Tuning a nanobody against a bacterial arsenite methyltransferase

A protein surface that mixes bare backbone, greasy side chains and charges of both signs poses an awkward chemical problem. Backbone groups need hydrogen bond partners at the right distance and angle, nonpolar patches need a matching shape, and charged groups are costly to pull away from water. This site on a bacterial arsenite methyltransferase has all three, with a glycine-rich loop lying near partly hydrophobic strands and several charged residues.

The target sequence is: MSAKSHLSSQNHHVCTWWIAYTFDNPLRKLFHNPQKIFGGYIKEGMTVVDVGCGMGYFSIGLAKLVGATGKVIAVDLQQKMLDIMQKRARRAGVGEIIMPHHCEANKLGLGGPVDFILAFWMVHEVADKDNFLGQLRSILAPDGKILIAEPRMHVGAEELDQTIAMARNKGFQCREAPGIRFSRTALLQNDVSS

The starting nanobody is: EVQLVESGGGLVQAGGFLRLSCELRGSISSKNAMAWFRQAPGKEREFVAGMSRRTYYEEFVKGRFTISRDNAKSTVYLQMSSLKPEDTAIYFCARSKNPVLYTEAEDYDYWGRGTQVTVSS

Residues are numbered sequentially along each chain, not by an antibody numbering scheme. All structures and changes in binding described here come from computer prediction, and none is measured in the lab.

In the starting model, the binder's CDR3 loop supplies most of the contacts. Its N98, P99 and V100 rest against the target's K71, I73 and M99, while its residues 101 to 104 follow the target's loop from K107 to G111. In CDR2, the binder's R53 hydrogen bonds to the target's G45 and T47, R54 forms a salt bridge with the target's D115, and Y56 lies over the target's G111 and G112. Each mutant carries one new mutation and is compared with the best design so far.

The V100S mutant shows reduced predicted binding to the target. The binder's V100, in CDR3, sits against the target's I73 and M99, and with serine there the model cannot place the binder reliably. Serine is smaller and more polar than valine, so it probably covers these two nonpolar side chains poorly.

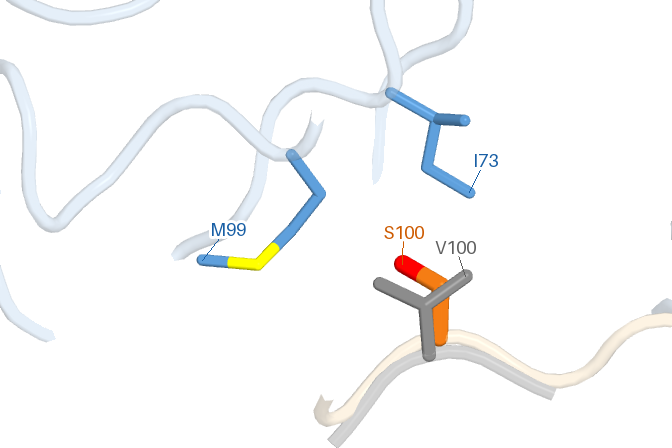
V100S near the target's I73 and M99, with the mutant laid onto the earlier design's pose, the old side chain in gray, the new one in orange and target residues in blue. Only one of the repeated predictions is pictured each time, with dashes for its possible hydrogen bonds; some don't hold up in repeat predictions, and the text doesn't count them.

Relative to the starting design, D107S makes the nanobody an about equivalent binder in the prediction. Aspartate and serine at this CDR3 position both only graze the target's H101. The pose does move, however. The binder's R53 trades its hydrogen bonds to the target's G45 and T47 for contact with P113, and R54 trades its salt bridge with D115 for hydrogen bonds to the backbone of the target's G111 and S138. These changes seem to offset one another, and the mutation is not kept.

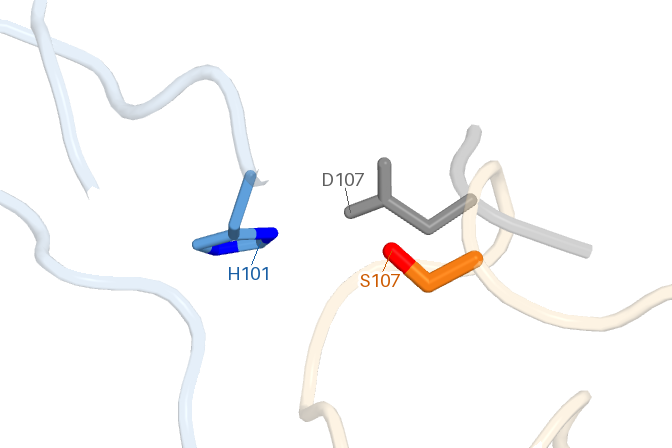
D107S beside the target's H101.

With Y102K, the binder may well hold the target less tightly, according to the model. The tyrosine in CDR3 lies against the target's H101 and L110, whereas the lysine mutant has no dependable docked position. A flexible chain ending in a charge is probably a poor substitute for a broad, rigid ring between a histidine and a leucine.

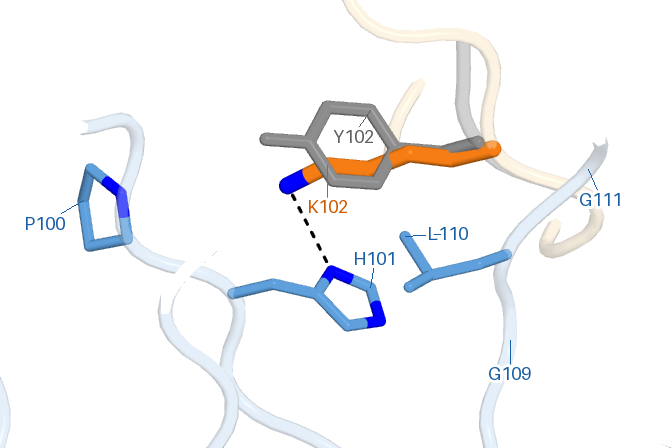
Y102K with the target's P100, H101, G109, L110 and G111.

For L101W, the computed verdict is a loss. The binder's L101 makes a backbone-to-backbone hydrogen bond with the target's G111, and with tryptophan no convincing complex emerges. Tryptophan has the same backbone groups, so the likely difficulty is fitting its side chain where the two chains come so close.

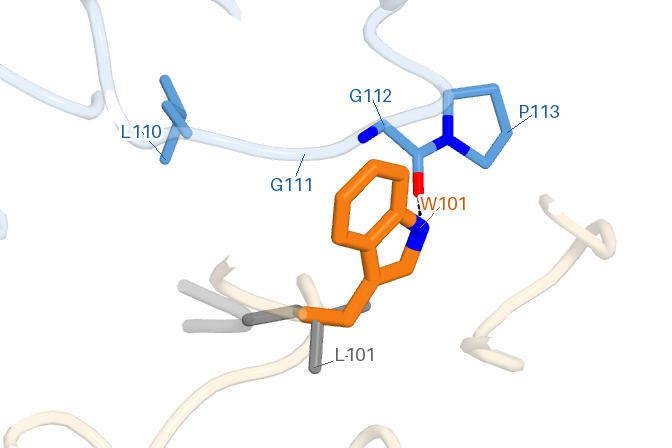
L101W beside the target's loop from L110 to P113.

The verdict on Y102N is reduced predicted binding. The model again fails to settle on a pose once the ring that meets the target's H101 and L110 is gone. Asparagine is neutral, which suggests that lysine's charge is not the whole problem and that the missing aromatic surface matters.

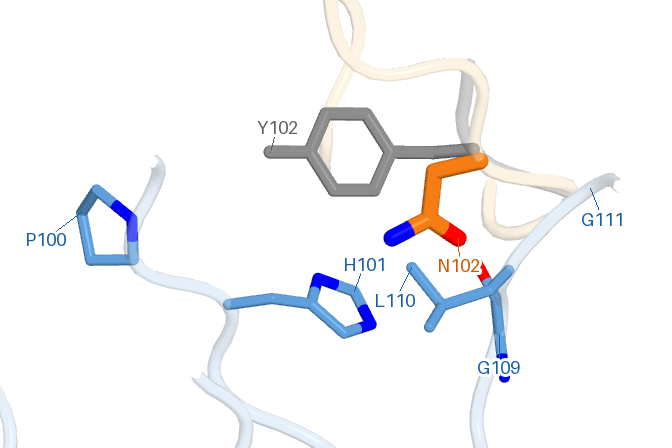
Y102N, laid onto the earlier design's pose, with the target's P100, H101, G109, L110 and G111.

The E104D mutant shows greatly improved predicted binding. The binder's E104, in CDR3, leans on the target's K107 and forms a salt bridge with it, and aspartate does both as well. Elsewhere, the binder's R53 loses its hydrogen bond to the backbone of the target's G45. These contacts do not explain so large a gain. One possibility is that aspartate, a methylene group shorter, holds the same charge pair with less freedom to move. This mutant becomes the best design so far, and D104 is carried forward.

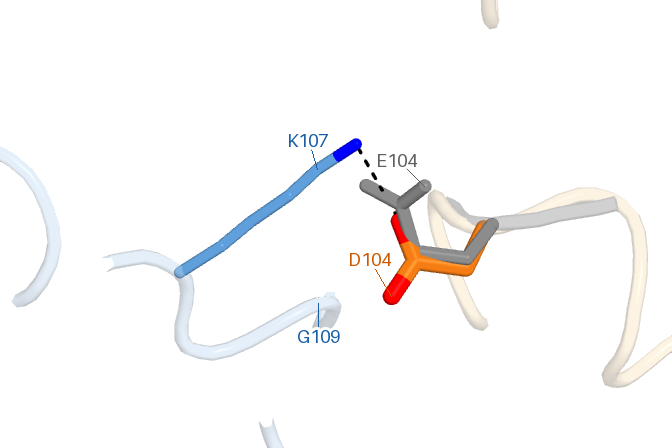
E104D with the target's K107 and G109.

Relative to the best design so far, D107N makes the nanobody a poorer binder in the prediction. Asparagine brushes the target's H101 just as aspartate does, so the differences lie elsewhere. The binder's Y56, which in the E104D design touches and hydrogen bonds to the target's S138, loses those contacts. The binder's E106 also moves away from the like-charged E104 of the target, which ought to help if anything. The loss at Y56 may account for the result, though the link to position 107 is unclear.

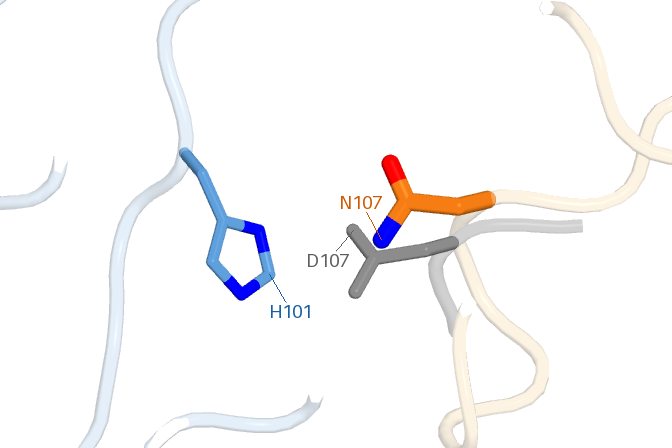
D107N beside the target's H101.

With T103R, the binder is expected to grip the target far less firmly. The binder's T103 pairs its backbone with that of the target's G109 and nestles against L110. The arginine mutant cannot be docked with any certainty. A long, charged side chain may be hard to accommodate where a compact one lets the backbones meet.

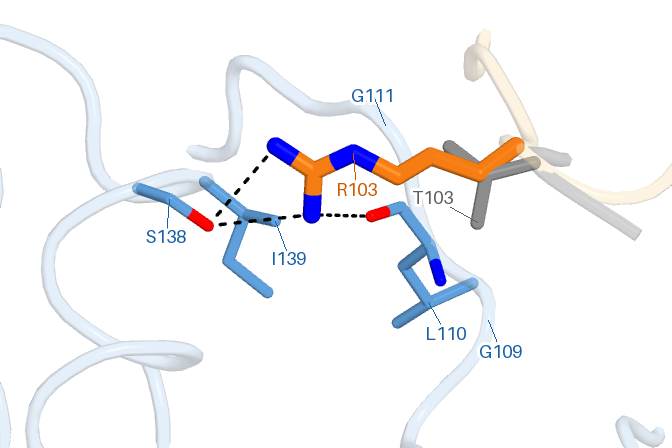
T103R with the target's G109, L110, G111, S138 and I139.

For N32Y, the computed verdict is a loss. Neither asparagine nor tyrosine at this CDR1 position makes a lasting contact with the target, so the interface offers no direct explanation. The larger ring might disturb the binder's own loops, but that is conjecture.

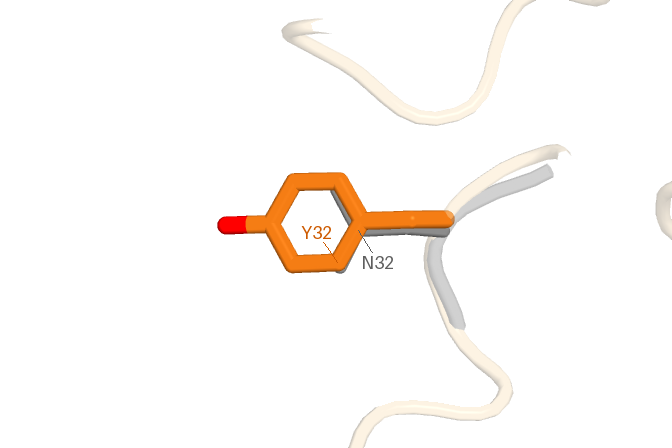
N32Y, with no target residue close enough to be drawn.

The verdict on Y102V is sharply reduced predicted binding. Valine is hydrophobic, yet it too leaves the binder without a reliable pose in place of the tyrosine's contacts with the target's H101 and L110. With a charged, a polar and a small nonpolar replacement all losing ground, the reach and flat shape of the ring look like the important features.

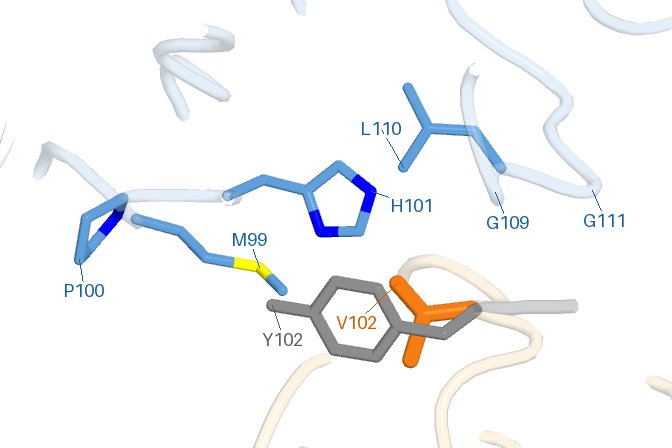
Y102V with the target's M99, P100, H101, G109, L110 and G111.

The L101F mutant shows much reduced predicted binding. In the best design so far, the binder's L101 both hydrogen bonds to the target's G111 and rests against it. With phenylalanine, the placement of the binder becomes uncertain. As with tryptophan, a rigid aromatic ring seems to fit badly here even though it keeps the position nonpolar.

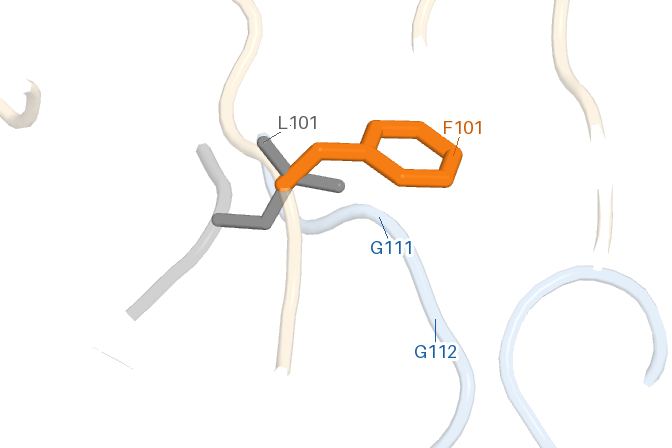
L101F beside the target's G111 and G112.

Relative to the best design so far, L101N makes the nanobody a far poorer binder in the prediction. Asparagine is close to leucine in size and branches at the same carbon, but the model finds no trustworthy complex to preserve the contacts with the target's G111. Avoiding bulk is therefore not enough, and the position probably needs leucine's nonpolar character too.

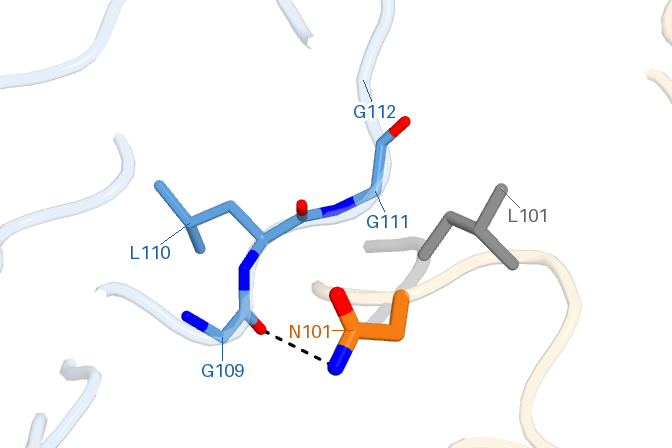
L101N beside the target's loop from G109 to G112.

With Y56D, the model suggests that the binder may well bind less avidly. The CDR2 tyrosine spreads over the target's G111, G112, S138 and I139 and hydrogen bonds to S138. Aspartate keeps no consistent contact, and the binder's D104 also stops leaning on the target's K107. Glycines leave the backbone exposed for a flat ring to lie on, a role that a short carboxylate is unlikely to fill.

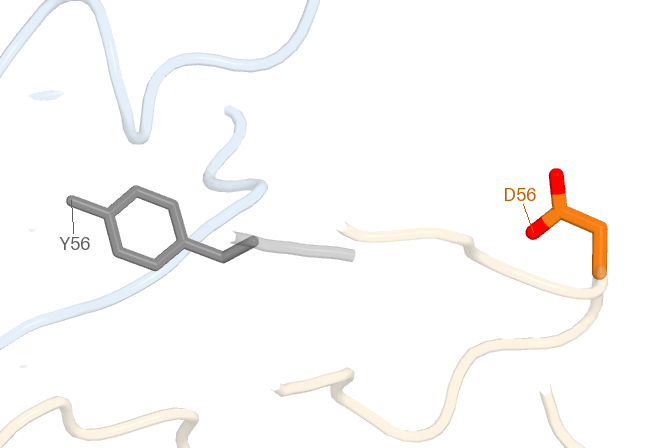
Y56D, with the old binder laid onto the new pose and no target residue close enough to be drawn.

For S52E, the computed verdict is a large gain. The CDR2 serine has no regular contact with the target, whereas glutamate reaches the target's K71 and forms a salt bridge. The new charge pair is the likely source of the improvement, and it comes without giving up an existing contact. This mutant becomes the best design so far, carrying both E52 and D104.

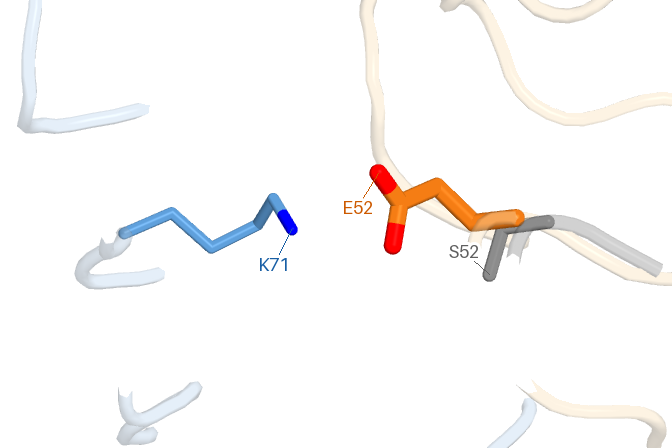
S52E with the target's K71.

The verdict on K31S is essentially unchanged predicted binding. This CDR1 position stays clear of the target as either lysine or serine, so removing its positive charge appears to matter little. The lysine stays.

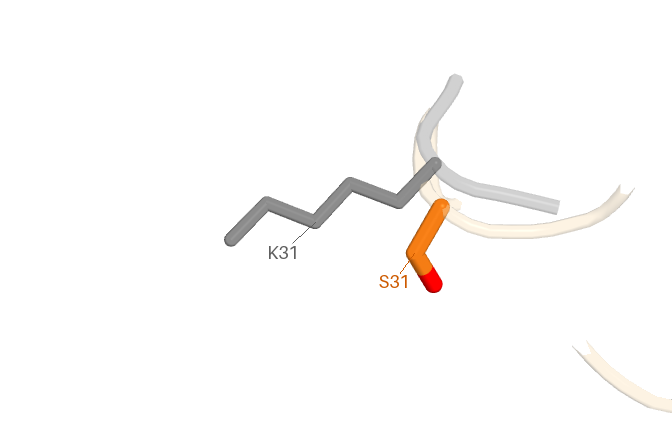
K31S, with no target residue close enough to be drawn.

The L101P mutant shows far weaker predicted binding. Proline still touches the target's G111 and keeps the backbone hydrogen bond, which it can do only as an acceptor because it has no amide hydrogen. Nearby, however, the binder's N98 loses contact with the target's M99. Proline's ring restricts the backbone and may bend CDR3 out of its preferred shape. Keeping the hydrogen bond evidently does not make up for losing leucine.

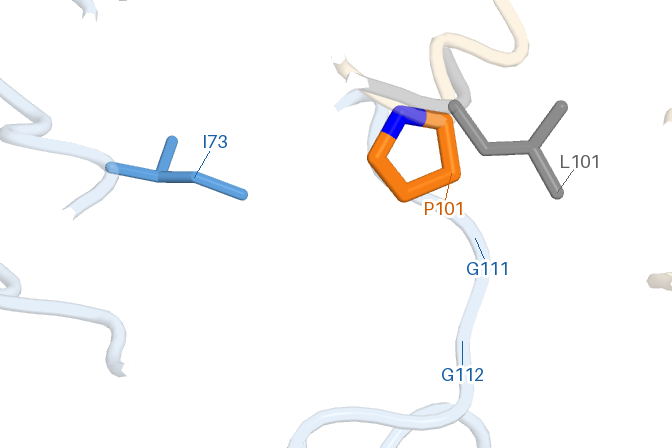
L101P with the target's I73, G111 and G112.

Relative to the best design so far, V100T leaves the nanobody an about equivalent binder in the prediction. Threonine keeps valine's contact with the target's I73 but lets go of M99. It has nearly the same branched shape as valine and retains a methyl group that serine lacks, which may be why one hydroxyl-bearing residue is tolerated and the other is not. Valine is retained.

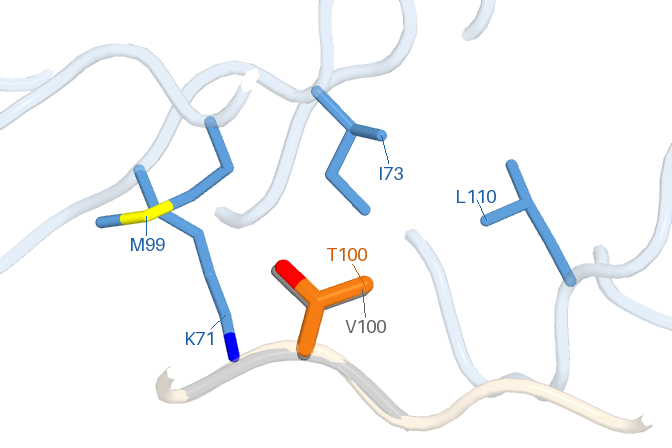
V100T with the target's K71, I73, M99 and L110.

With D107G, the binder may well bind much as before, by the model's estimate. Glycine gives up the glancing contact with the target's H101, while the binder's T103 picks up contact with the target's L110. Since serine is also tolerated, the aspartate seems to contribute little directly, and the loss with asparagine is hard to blame on charge alone. The mutation is not adopted.

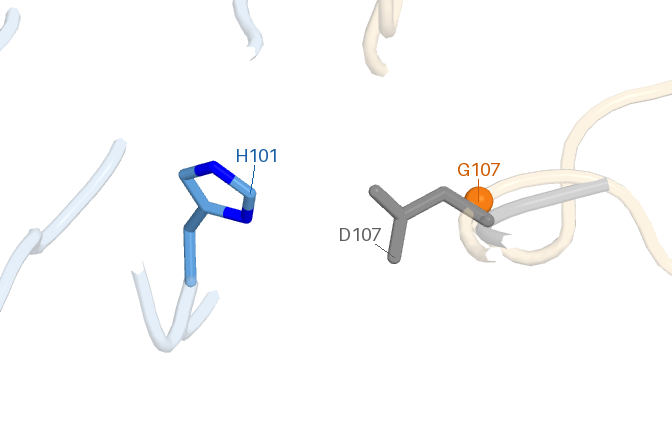
D107G near the target's H101.

The best design overall combines E104D and S52E. It has a confidently modelled interface and is predicted to bind far better than the starting nanobody.

Its sequence is: EVQLVESGGGLVQAGGFLRLSCELRGSISSKNAMAWFRQAPGKEREFVAGMERRTYYEEFVKGRFTISRDNAKSTVYLQMSSLKPEDTAIYFCARSKNPVLYTDAEDYDYWGRGTQVTVSS

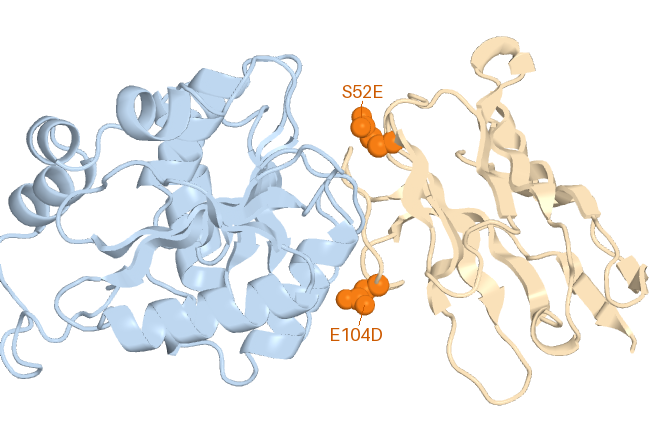
The whole final complex, with the target in pale blue, the binder in pale orange and the side chains that differ from the start, E52 and D104, as orange spheres.

Against this target, the predictions favor a closely fitted CDR3 supported by acidic partners for two lysines. The binder does best with glutamate at 52 to reach the target's K71, and with aspartate rather than glutamate at 104 to pair with K107. Position 100 needs a small branched side chain, valine or threonine, against the target's I73. Leucine at 101 and a compact threonine at 103 suit the backbone pairing with the target's G111 and G109. Tyrosine is favored at 102, against the target's H101 and L110, and at 56, over its glycines and S138. The binder's R53 and R54 add polar contacts with the target's G45, T47 and D115, though no mutant tests them directly.

The predictions argue against serine at the binder's position 100, an aromatic residue, asparagine or proline at 101, arginine at 103, and trading either tyrosine for a nonaromatic residue. Positions 31 and 107 accept small replacements with no predicted benefit, but the losses with D107N and N32Y warn that a position with little or no target contact is not always free to change.